# Tuning an antibody Fv against a Leptospira CENP-V/GFA domain-containing protein

The surface this Fv covers on the Leptospira CENP-V/GFA domain-containing protein is mostly strands and loops. The strands present aromatic and aliphatic side chains, while the loops offer exposed backbone and charged groups.

Target sequence: MSLKKYLGSCRCKKVRFEVWIDLTQGTFKCNCTSCIKARFWGASALPENFKYLEGEKEITVYSTRIDGMFCKHCGVGIGGGGDIPEAGGKFIAINLGALDNLDPKEWASAPVSYLDGLHDRWDREPEFISHL

Starting Fv: VH: EVQLQQSGPELVQPGASVKISCKTSGYTFVFLVVHWVKQSHGKSLEWIGGILLNLGQTSYKQSFKDKATLTVDKSSSTAYMELNSLTSEDSAVYYCATNGIGYWGQGTLVTVSA VL: DILLTQSPAILSVSPGERVSFSCRASQSVSNRFHWFQQRINGSPRLLIEYATDSISGIPSRFSGSGSGTDFTLTINSVESEDIADYYCQQFYSSPWTFGSGTKLEIK

Here is the predicted structure of the unmutated complex.
């Protein structure tokens, strides 16, 4: 439908951000090592639709396949920067759990994509999804 | 599994434009990319570009930046490629395909007649 | 751009024979490499992904080997339905590129 503004933060509130996303266009869970260990449930946004409101300097970045953004004080990951060069480049994957004003009804009704990132397969669902 | 259905063949005159559709069906993935590939008669496959359906971001092979325009209609899960200023060199079969080129559309024949 | 060189251009074999297709990249593409089959009037079909990985629904007679710059597709026992063009493709760096293909003919 259309983009909606969400406010988010880490647990200790030293990092605050704003992001515009349309949850009706889908959310995702992934079986890759990073997503499993973080229990990540995310949505994607264009970089221009994300900005820090406070505490950007309090973020520690851990780069694997994506640039994971974690509060250095409380350890909460607010999301990560990714890059798909063959499709226009950079995006931000936002940790939905870091959003402060996400209505549970809205979140529960959003579509979920299950991704086989463990095998670098982004156009097919992994064999097992119930543990994600 | 994702299925891709392309629009039918086009016979067009030089200088015209054509817009080819690629409707994705089945489960919609957040990071689904639709790639476009050209195949001229007697020639190999040539990557044109790709579009991330969820966000609408695009990338093009340099030689196609002024020839092709990729768009998406998110409500219908349909990707489009528009080819402008057509010449006989643009006569080809055009395919859409998913990430990793795992699923392919059936192809759209474009014939540019003098 | 990464050039993929396929050889030979044409393979002509009898049913039941083992056949191998060669593809060489102008620089390493790691395992970011696929093999495709295209029958006459058909769309390309993914046969082997990531150089060596099998695809559900593809006959087990198809296998892939190699990494880096030298890649091989093998059909252990060719069947008449395998008449097609075979292409290699790299997705290591943009722009993605394809080989010129090898045509398989069955005697």

All structures and binding outcomes here are computed, not measured. Numbering is sequential along each chain, with no antibody scheme applied. Each mutant is compared with the parent sequence, the best design so far.

## Heavy-chain F to Y at positions 29 and 31

This mutant is predicted to bind less tightly than the parent sequence. In CDR-H1, Y29 gains a hydrogen bond to the target's E125 backbone but leaves L115, while Y31 bonds to target S44 but leaves W122. The new polar contacts apparently fail to repay the lost hydrophobic packing.

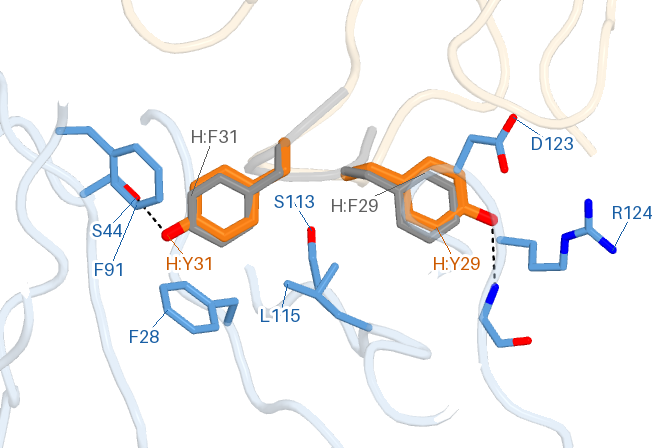
Heavy-chain F to Y at positions 29 and 31 near target S44, L115 and E125, with old side chains gray, new ones orange and target residues blue. In every panel, a dashed line is a polar contact in that particular model; some don't hold up in repeat predictions, and the text doesn't count them.

## Heavy-chain F to L at position 29, light-chain Y to S at 50

The predicted outcome is a steep decline in binding. The parent's F29 lies against target L115 and D123 through E125, and its Y50 hydrogen-bonds to target D120. Removing both rings may strip too much support from that loop, though the mutant cannot be placed reliably.

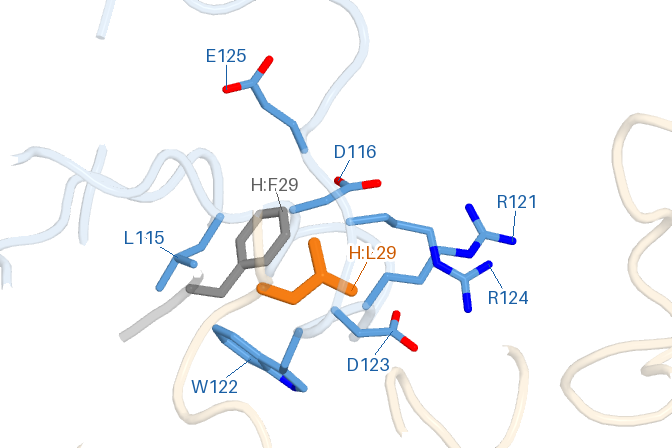
Heavy-chain F to L at position 29, overlaid on the parent pose near target L115 and R124.

## Heavy-chain T to L at position 28, F to D at 31, L to G at 55

Modelling these swaps suggests much poorer binding. The parent's F31 sits among target F28, F91, L115 and W122, and its L55 covers target S44 through L46. No dependable complex emerges, but burying a carboxylate and deleting a leucine side chain are both plausible costs.

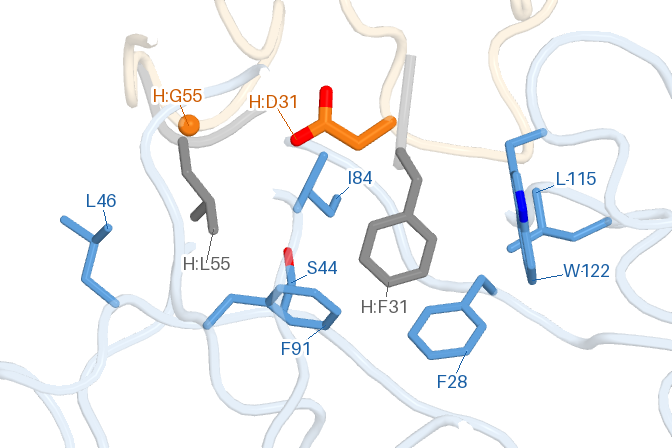
Heavy-chain F to D at position 31 and L to G at 55, overlaid on the parent pose near target F28, L46 and F91.

## Heavy-chain F to W at position 31, S to H at 59, T to H at 98

Predicted affinity is neither gained nor lost, so the parent stays. W31 still meets target F28, F91 and L115. H59 bonds to the target backbone at G88 instead of P85, and H98 gives up target D123. The whole Fv shifts, perhaps allowing new contacts to offset the losses.

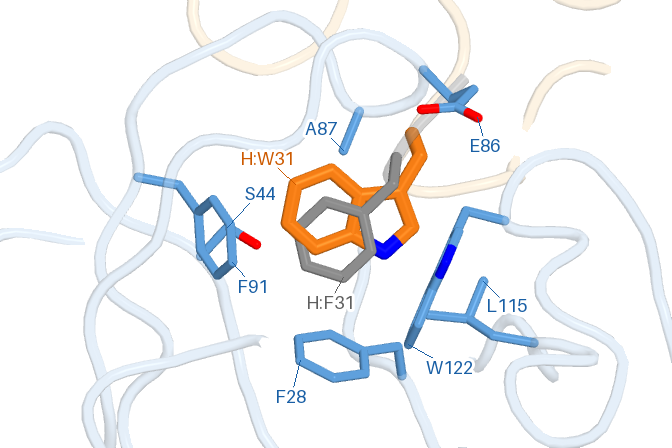
Heavy-chain F to W at position 31 beside target F28, F91 and L115.

## Heavy-chain Q to M at position 57, T to S at 58

Engineered into the parent sequence, these CDR-H2 swaps greatly tighten predicted binding, and both carry forward. M57 trades glutamine's hydrogen bond to the target K90 backbone for packing against K90 and F91, while retaining L46 and G88. S58 preserves the backbone bond to target G88. Flexible, nonpolar methionine probably suits this patch, but its effect cannot be separated from serine's.

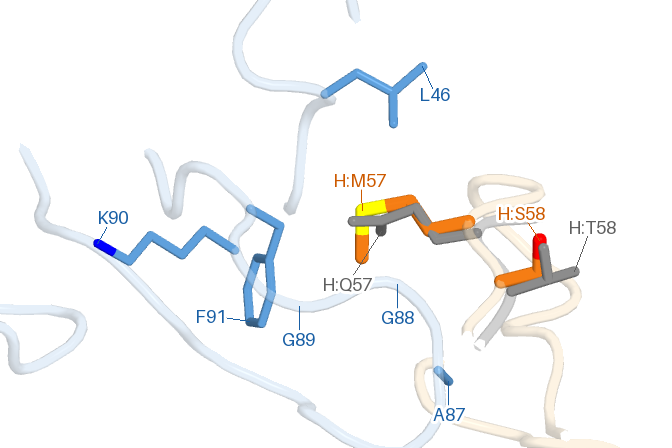
Heavy-chain Q to M at position 57 and T to S at 58 beside target L46, G88 and F91.

## Heavy-chain F to L at position 31, light-chain Y to I at 50

Expected affinity is severely compromised. In the parent, F31 meets target F28, F91 and L115, and Y50 now rests against target R121. Branched side chains may be poor substitutes for these flat rings, although the mutant's geometry is too uncertain to tell.

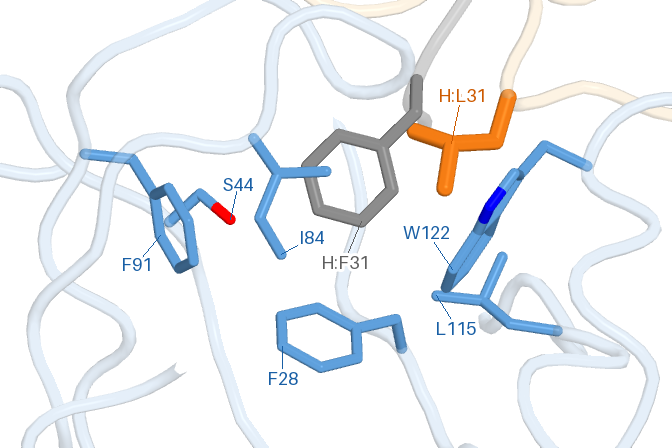
Heavy-chain F to L at position 31 near target F28, F91 and L115.

## Heavy-chain F to W at position 31, light-chain Y to L at 50

This mutant is predicted to bind far less tightly. W31 keeps the hydrophobic contacts and adds target I84, whereas L50 leaves target R121 and only grazes H119. Heavy-chain L55 also loses target F91. Tryptophan is tolerated in an earlier combination, so I suspect the missing tyrosine, but the backgrounds differ.

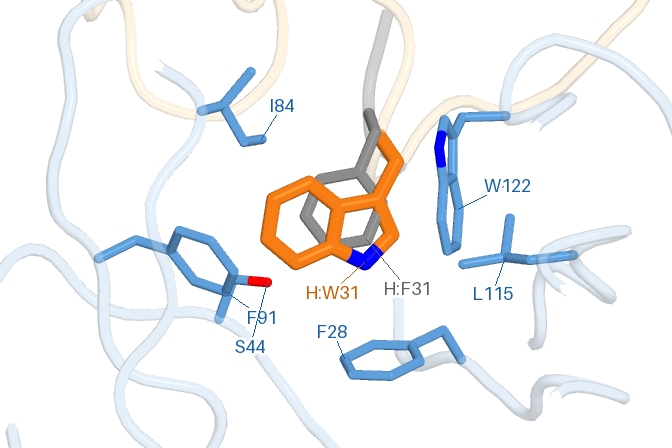
Heavy-chain F to W at position 31 among target F28, I84 and F91.

## Heavy-chain G to A at position 50, I to V at 51, S to T at 59

The computed result is a large decline in binding. The parent's S59 hydrogen-bonds to the target backbone at P85 and G88, and T59 keeps neither bond. Heavy-chain W47 loses target E86, and heavy-chain M57 loses target G88 and K90. Even added methyl groups may disturb the close fit between CDR-H2 and this loop.

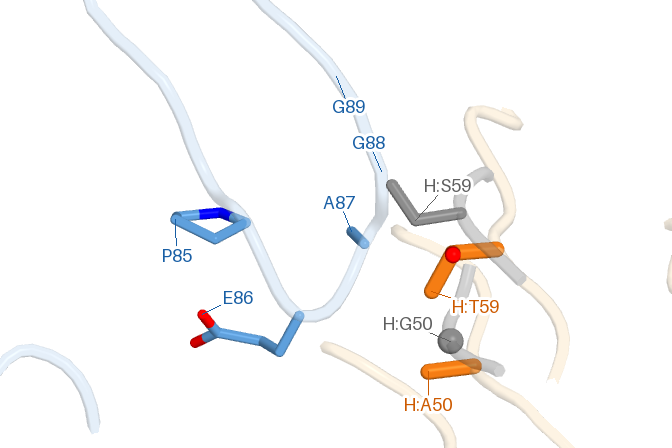
Heavy-chain S to T at position 59 and G to A at 50 along target P85 through G89.

## Heavy-chain F to N at position 29, N to S at 99

Modelling suggests better binding, and both swaps join the parent sequence. N29 replaces the ring's broad packing with a hydrogen bond to the target W122 backbone, and heavy-chain F31 regains contact with W122. Position 99 only brushes target D123 either way. A small amide may help the neighbouring F31 settle, though neither swap is tested alone.

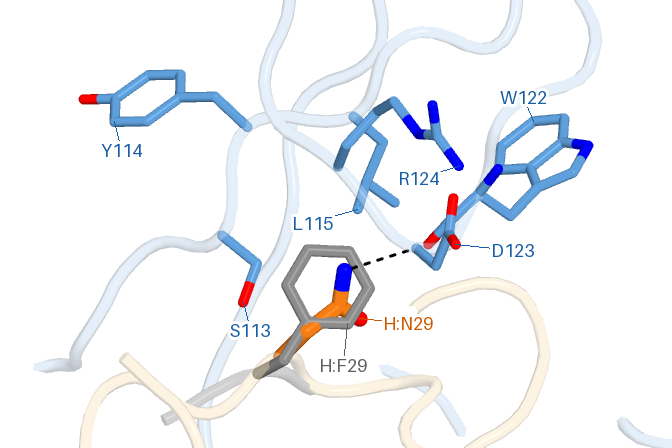
Heavy-chain F to N at position 29 beside target L115 and W122.

## Heavy-chain V to M at position 33, L to M at 52

With these swaps, predicted affinity is lost. M33 extends beyond target A87 to I84 and E86, but M52 only skims I84, where leucine packs. Heavy-chain S58 moves its backbone bond from target G88 to A87, and heavy-chain F31 loses target W122. The longer side chains may push the loop out of register.

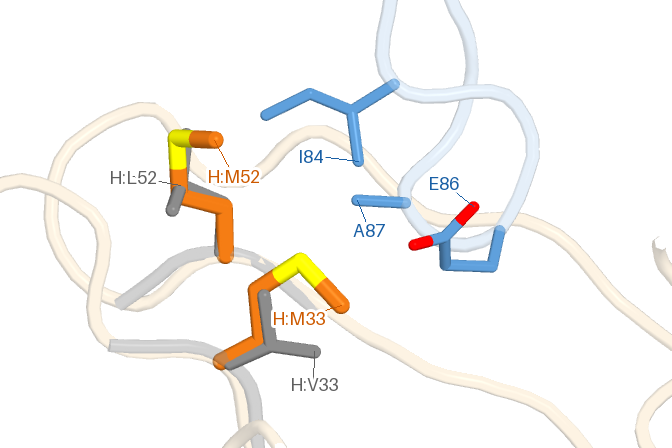
Heavy-chain V to M at position 33 and L to M at 52 near target I84, E86 and A87.

## Heavy-chain L to F at position 52, S to I at 59, I to G at 101

Built into the parent sequence, this trio sharply loosens predicted binding, with no trustworthy bound arrangement. Isoleucine lacks the hydroxyl that S59 offers the target backbone, and phenylalanine may crowd target I84. Glycine could also destabilize CDR-H3 where its backbone bonds to target D123.

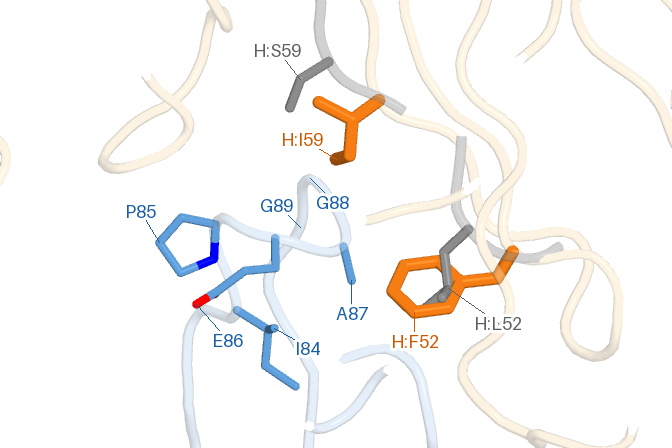
Heavy-chain S to I at position 59 and L to F at 52 along target I84 through G89.

## Heavy-chain V to I at position 33, G to Y at 100, light-chain S to V at 94

Expected affinity is improved, and all three swaps are kept. I33 adds target E86 to its contact with A87. In CDR-H3, Y100 lies against target D123, which glycine hardly reaches. In CDR-L3, V94 meets target P85 and E86, where serine has no lasting contact. Each seems to fill spare room, so the credit could be shared.

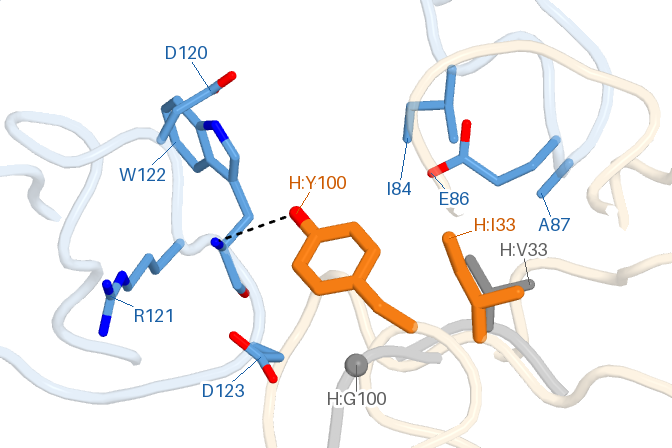
Heavy-chain V to I at position 33 and G to Y at 100 near target E86, A87 and D123.

## Heavy-chain N to G at position 54, light-chain D to T at 53

This mutant is predicted to bind about as tightly as the parent, which stays. G54 drops a hydrogen bond to the target Q25 backbone, and T53 drops a salt bridge to target R121. Light-chain E49 and Y50 pick up that arginine through a salt bridge and a hydrogen bond, which may compensate.

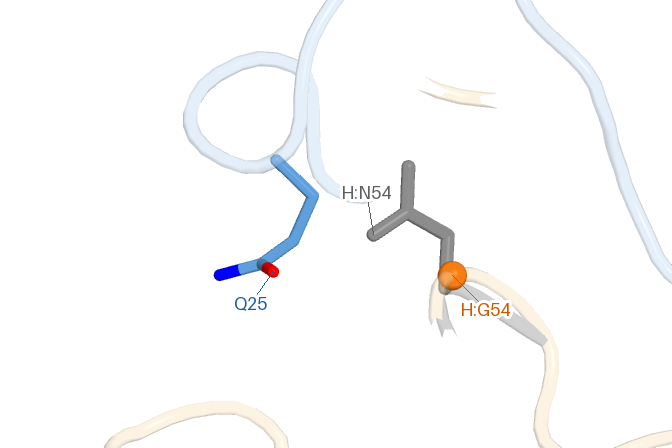
Heavy-chain N to G at position 54 beside target Q25.

## Heavy-chain Y to A at position 27, L to N at 55

The modelled outcome is a decline in binding. Y27 has only glancing contacts to lose, but L55 covers target S44, A45 and L46, whereas N55 just grazes L46. Heavy-chain M57 also loses target F91. A polar amide on this largely nonpolar patch is the likelier cause.

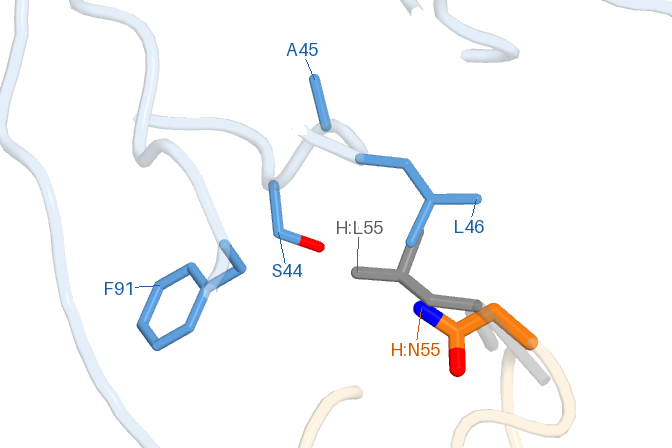
Heavy-chain L to N at position 55 beside target S44, A45 and L46.

## Heavy-chain V to A at position 30, M to R at 57

Modelling suggests essentially unchanged binding, so neither swap is kept. A30 packs less widely but retains target F28 and its backbone bond to target S113. R57 keeps target L46 and exchanges methionine's other packing for a salt bridge with target E48. Charge pairing may make up for the lost surface.

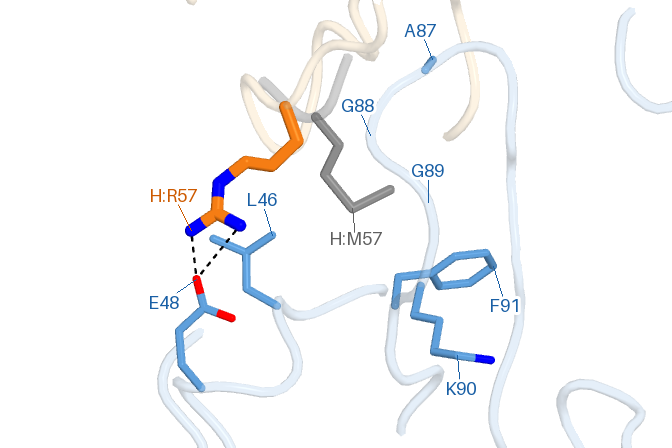
Heavy-chain M to R at position 57 near target L46, E48 and F91.

## Heavy-chain N to T at position 29, G to T at 50, L to V at 55

Much predicted affinity is lost. The complex is too uncertain for contacts to explain why. T29 might miss the target W122 backbone, T50 might crowd target E86 and A87, and V55 might fall short of the surface leucine covers.

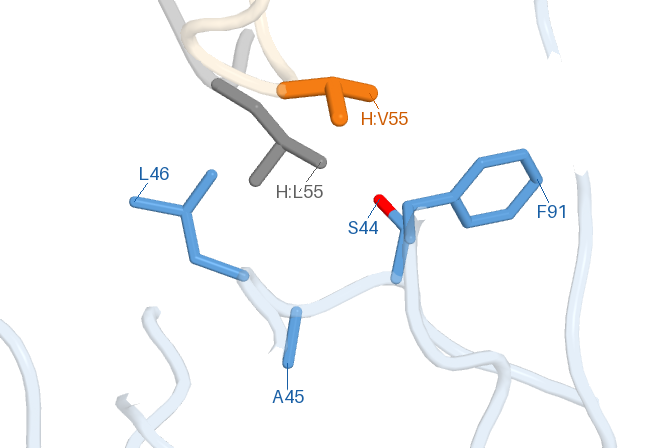
Heavy-chain L to V at position 55, overlaid on the parent pose near target S44 through L46.

## Heavy-chain G to H at position 50, L to V at 52, S to K at 59

Introduced together, these swaps greatly loosen predicted binding. K59 loses serine's bonds to the target backbone and only brushes G89. H50 and V52 both meet target G88, while heavy-chain F31 loses target F91 and W122. Extra bulk against the loop seems to disturb the hydrophobic patch too.

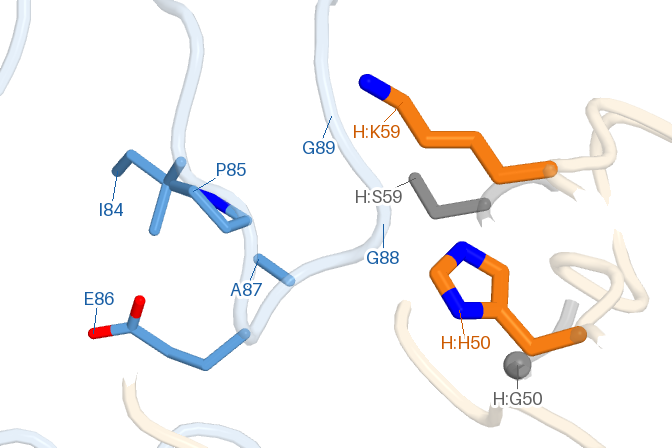
Heavy-chain S to K at position 59 and G to H at 50 along target I84 through G89.

## The resulting Fv

The best design is predicted to bind far better than the start, with a confidently modelled interface. Its new residues are heavy-chain N29, I33, M57, S58, S99 and Y100, plus light-chain V94.

Final Fv: VH: EVQLQQSGPELVQPGASVKISCKTSGYTNVFLIVHWVKQSHGKSLEWIGGILLNLGMSSYKQSFKDKATLTVDKSSSTAYMELNSLTSEDSAVYYCATSYIGYWGQGTLVTVSA VL: DILLTQSPAILSVSPGERVSFSCRASQSVSNRFHWFQQRINGSPRLLIEYATDSISGIPSRFSGSGSGTDFTLTINSVESEDIADYYCQQFYSVPWTFGSGTKLEIK

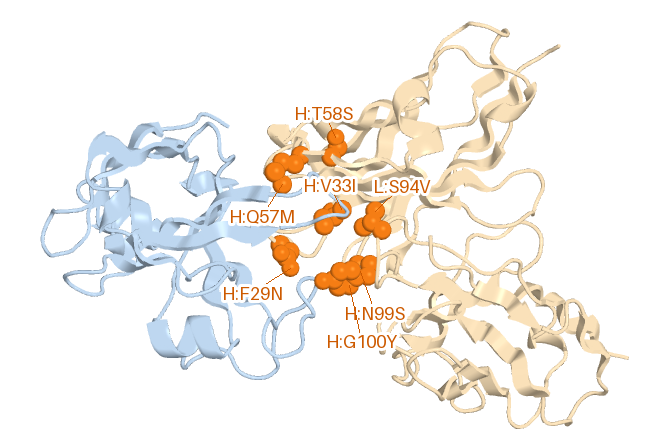
The whole final complex, with the target pale blue, the binder pale orange and changed side chains as orange spheres.

## What this target wants

The predictions favor an aromatic at heavy-chain 31 against target F28, F91 and L115, with leucine at heavy-chain 55 nearby. Heavy-chain 57 suits a long side chain that packs, like methionine, or reaches target E48, like arginine.

Along target P85 through G88, they favor keeping heavy-chain G50 and S59 small, preserving the hydrogen bonds to the loop's backbone, and adding modest hydrophobes at heavy-chain 33 and light-chain 94. Around target R121 through R124, they favor asparagine at heavy-chain 29, tyrosines at heavy-chain 100 and light-chain 50, and an acidic light-chain partner for the arginines.

Because the swaps all come in groups, these preferences are inferences. On that basis, avoid bulk at heavy-chain 50 and 59, shorter or polar replacements at heavy-chain 55, and losing the rings at heavy-chain 31 and light-chain 50.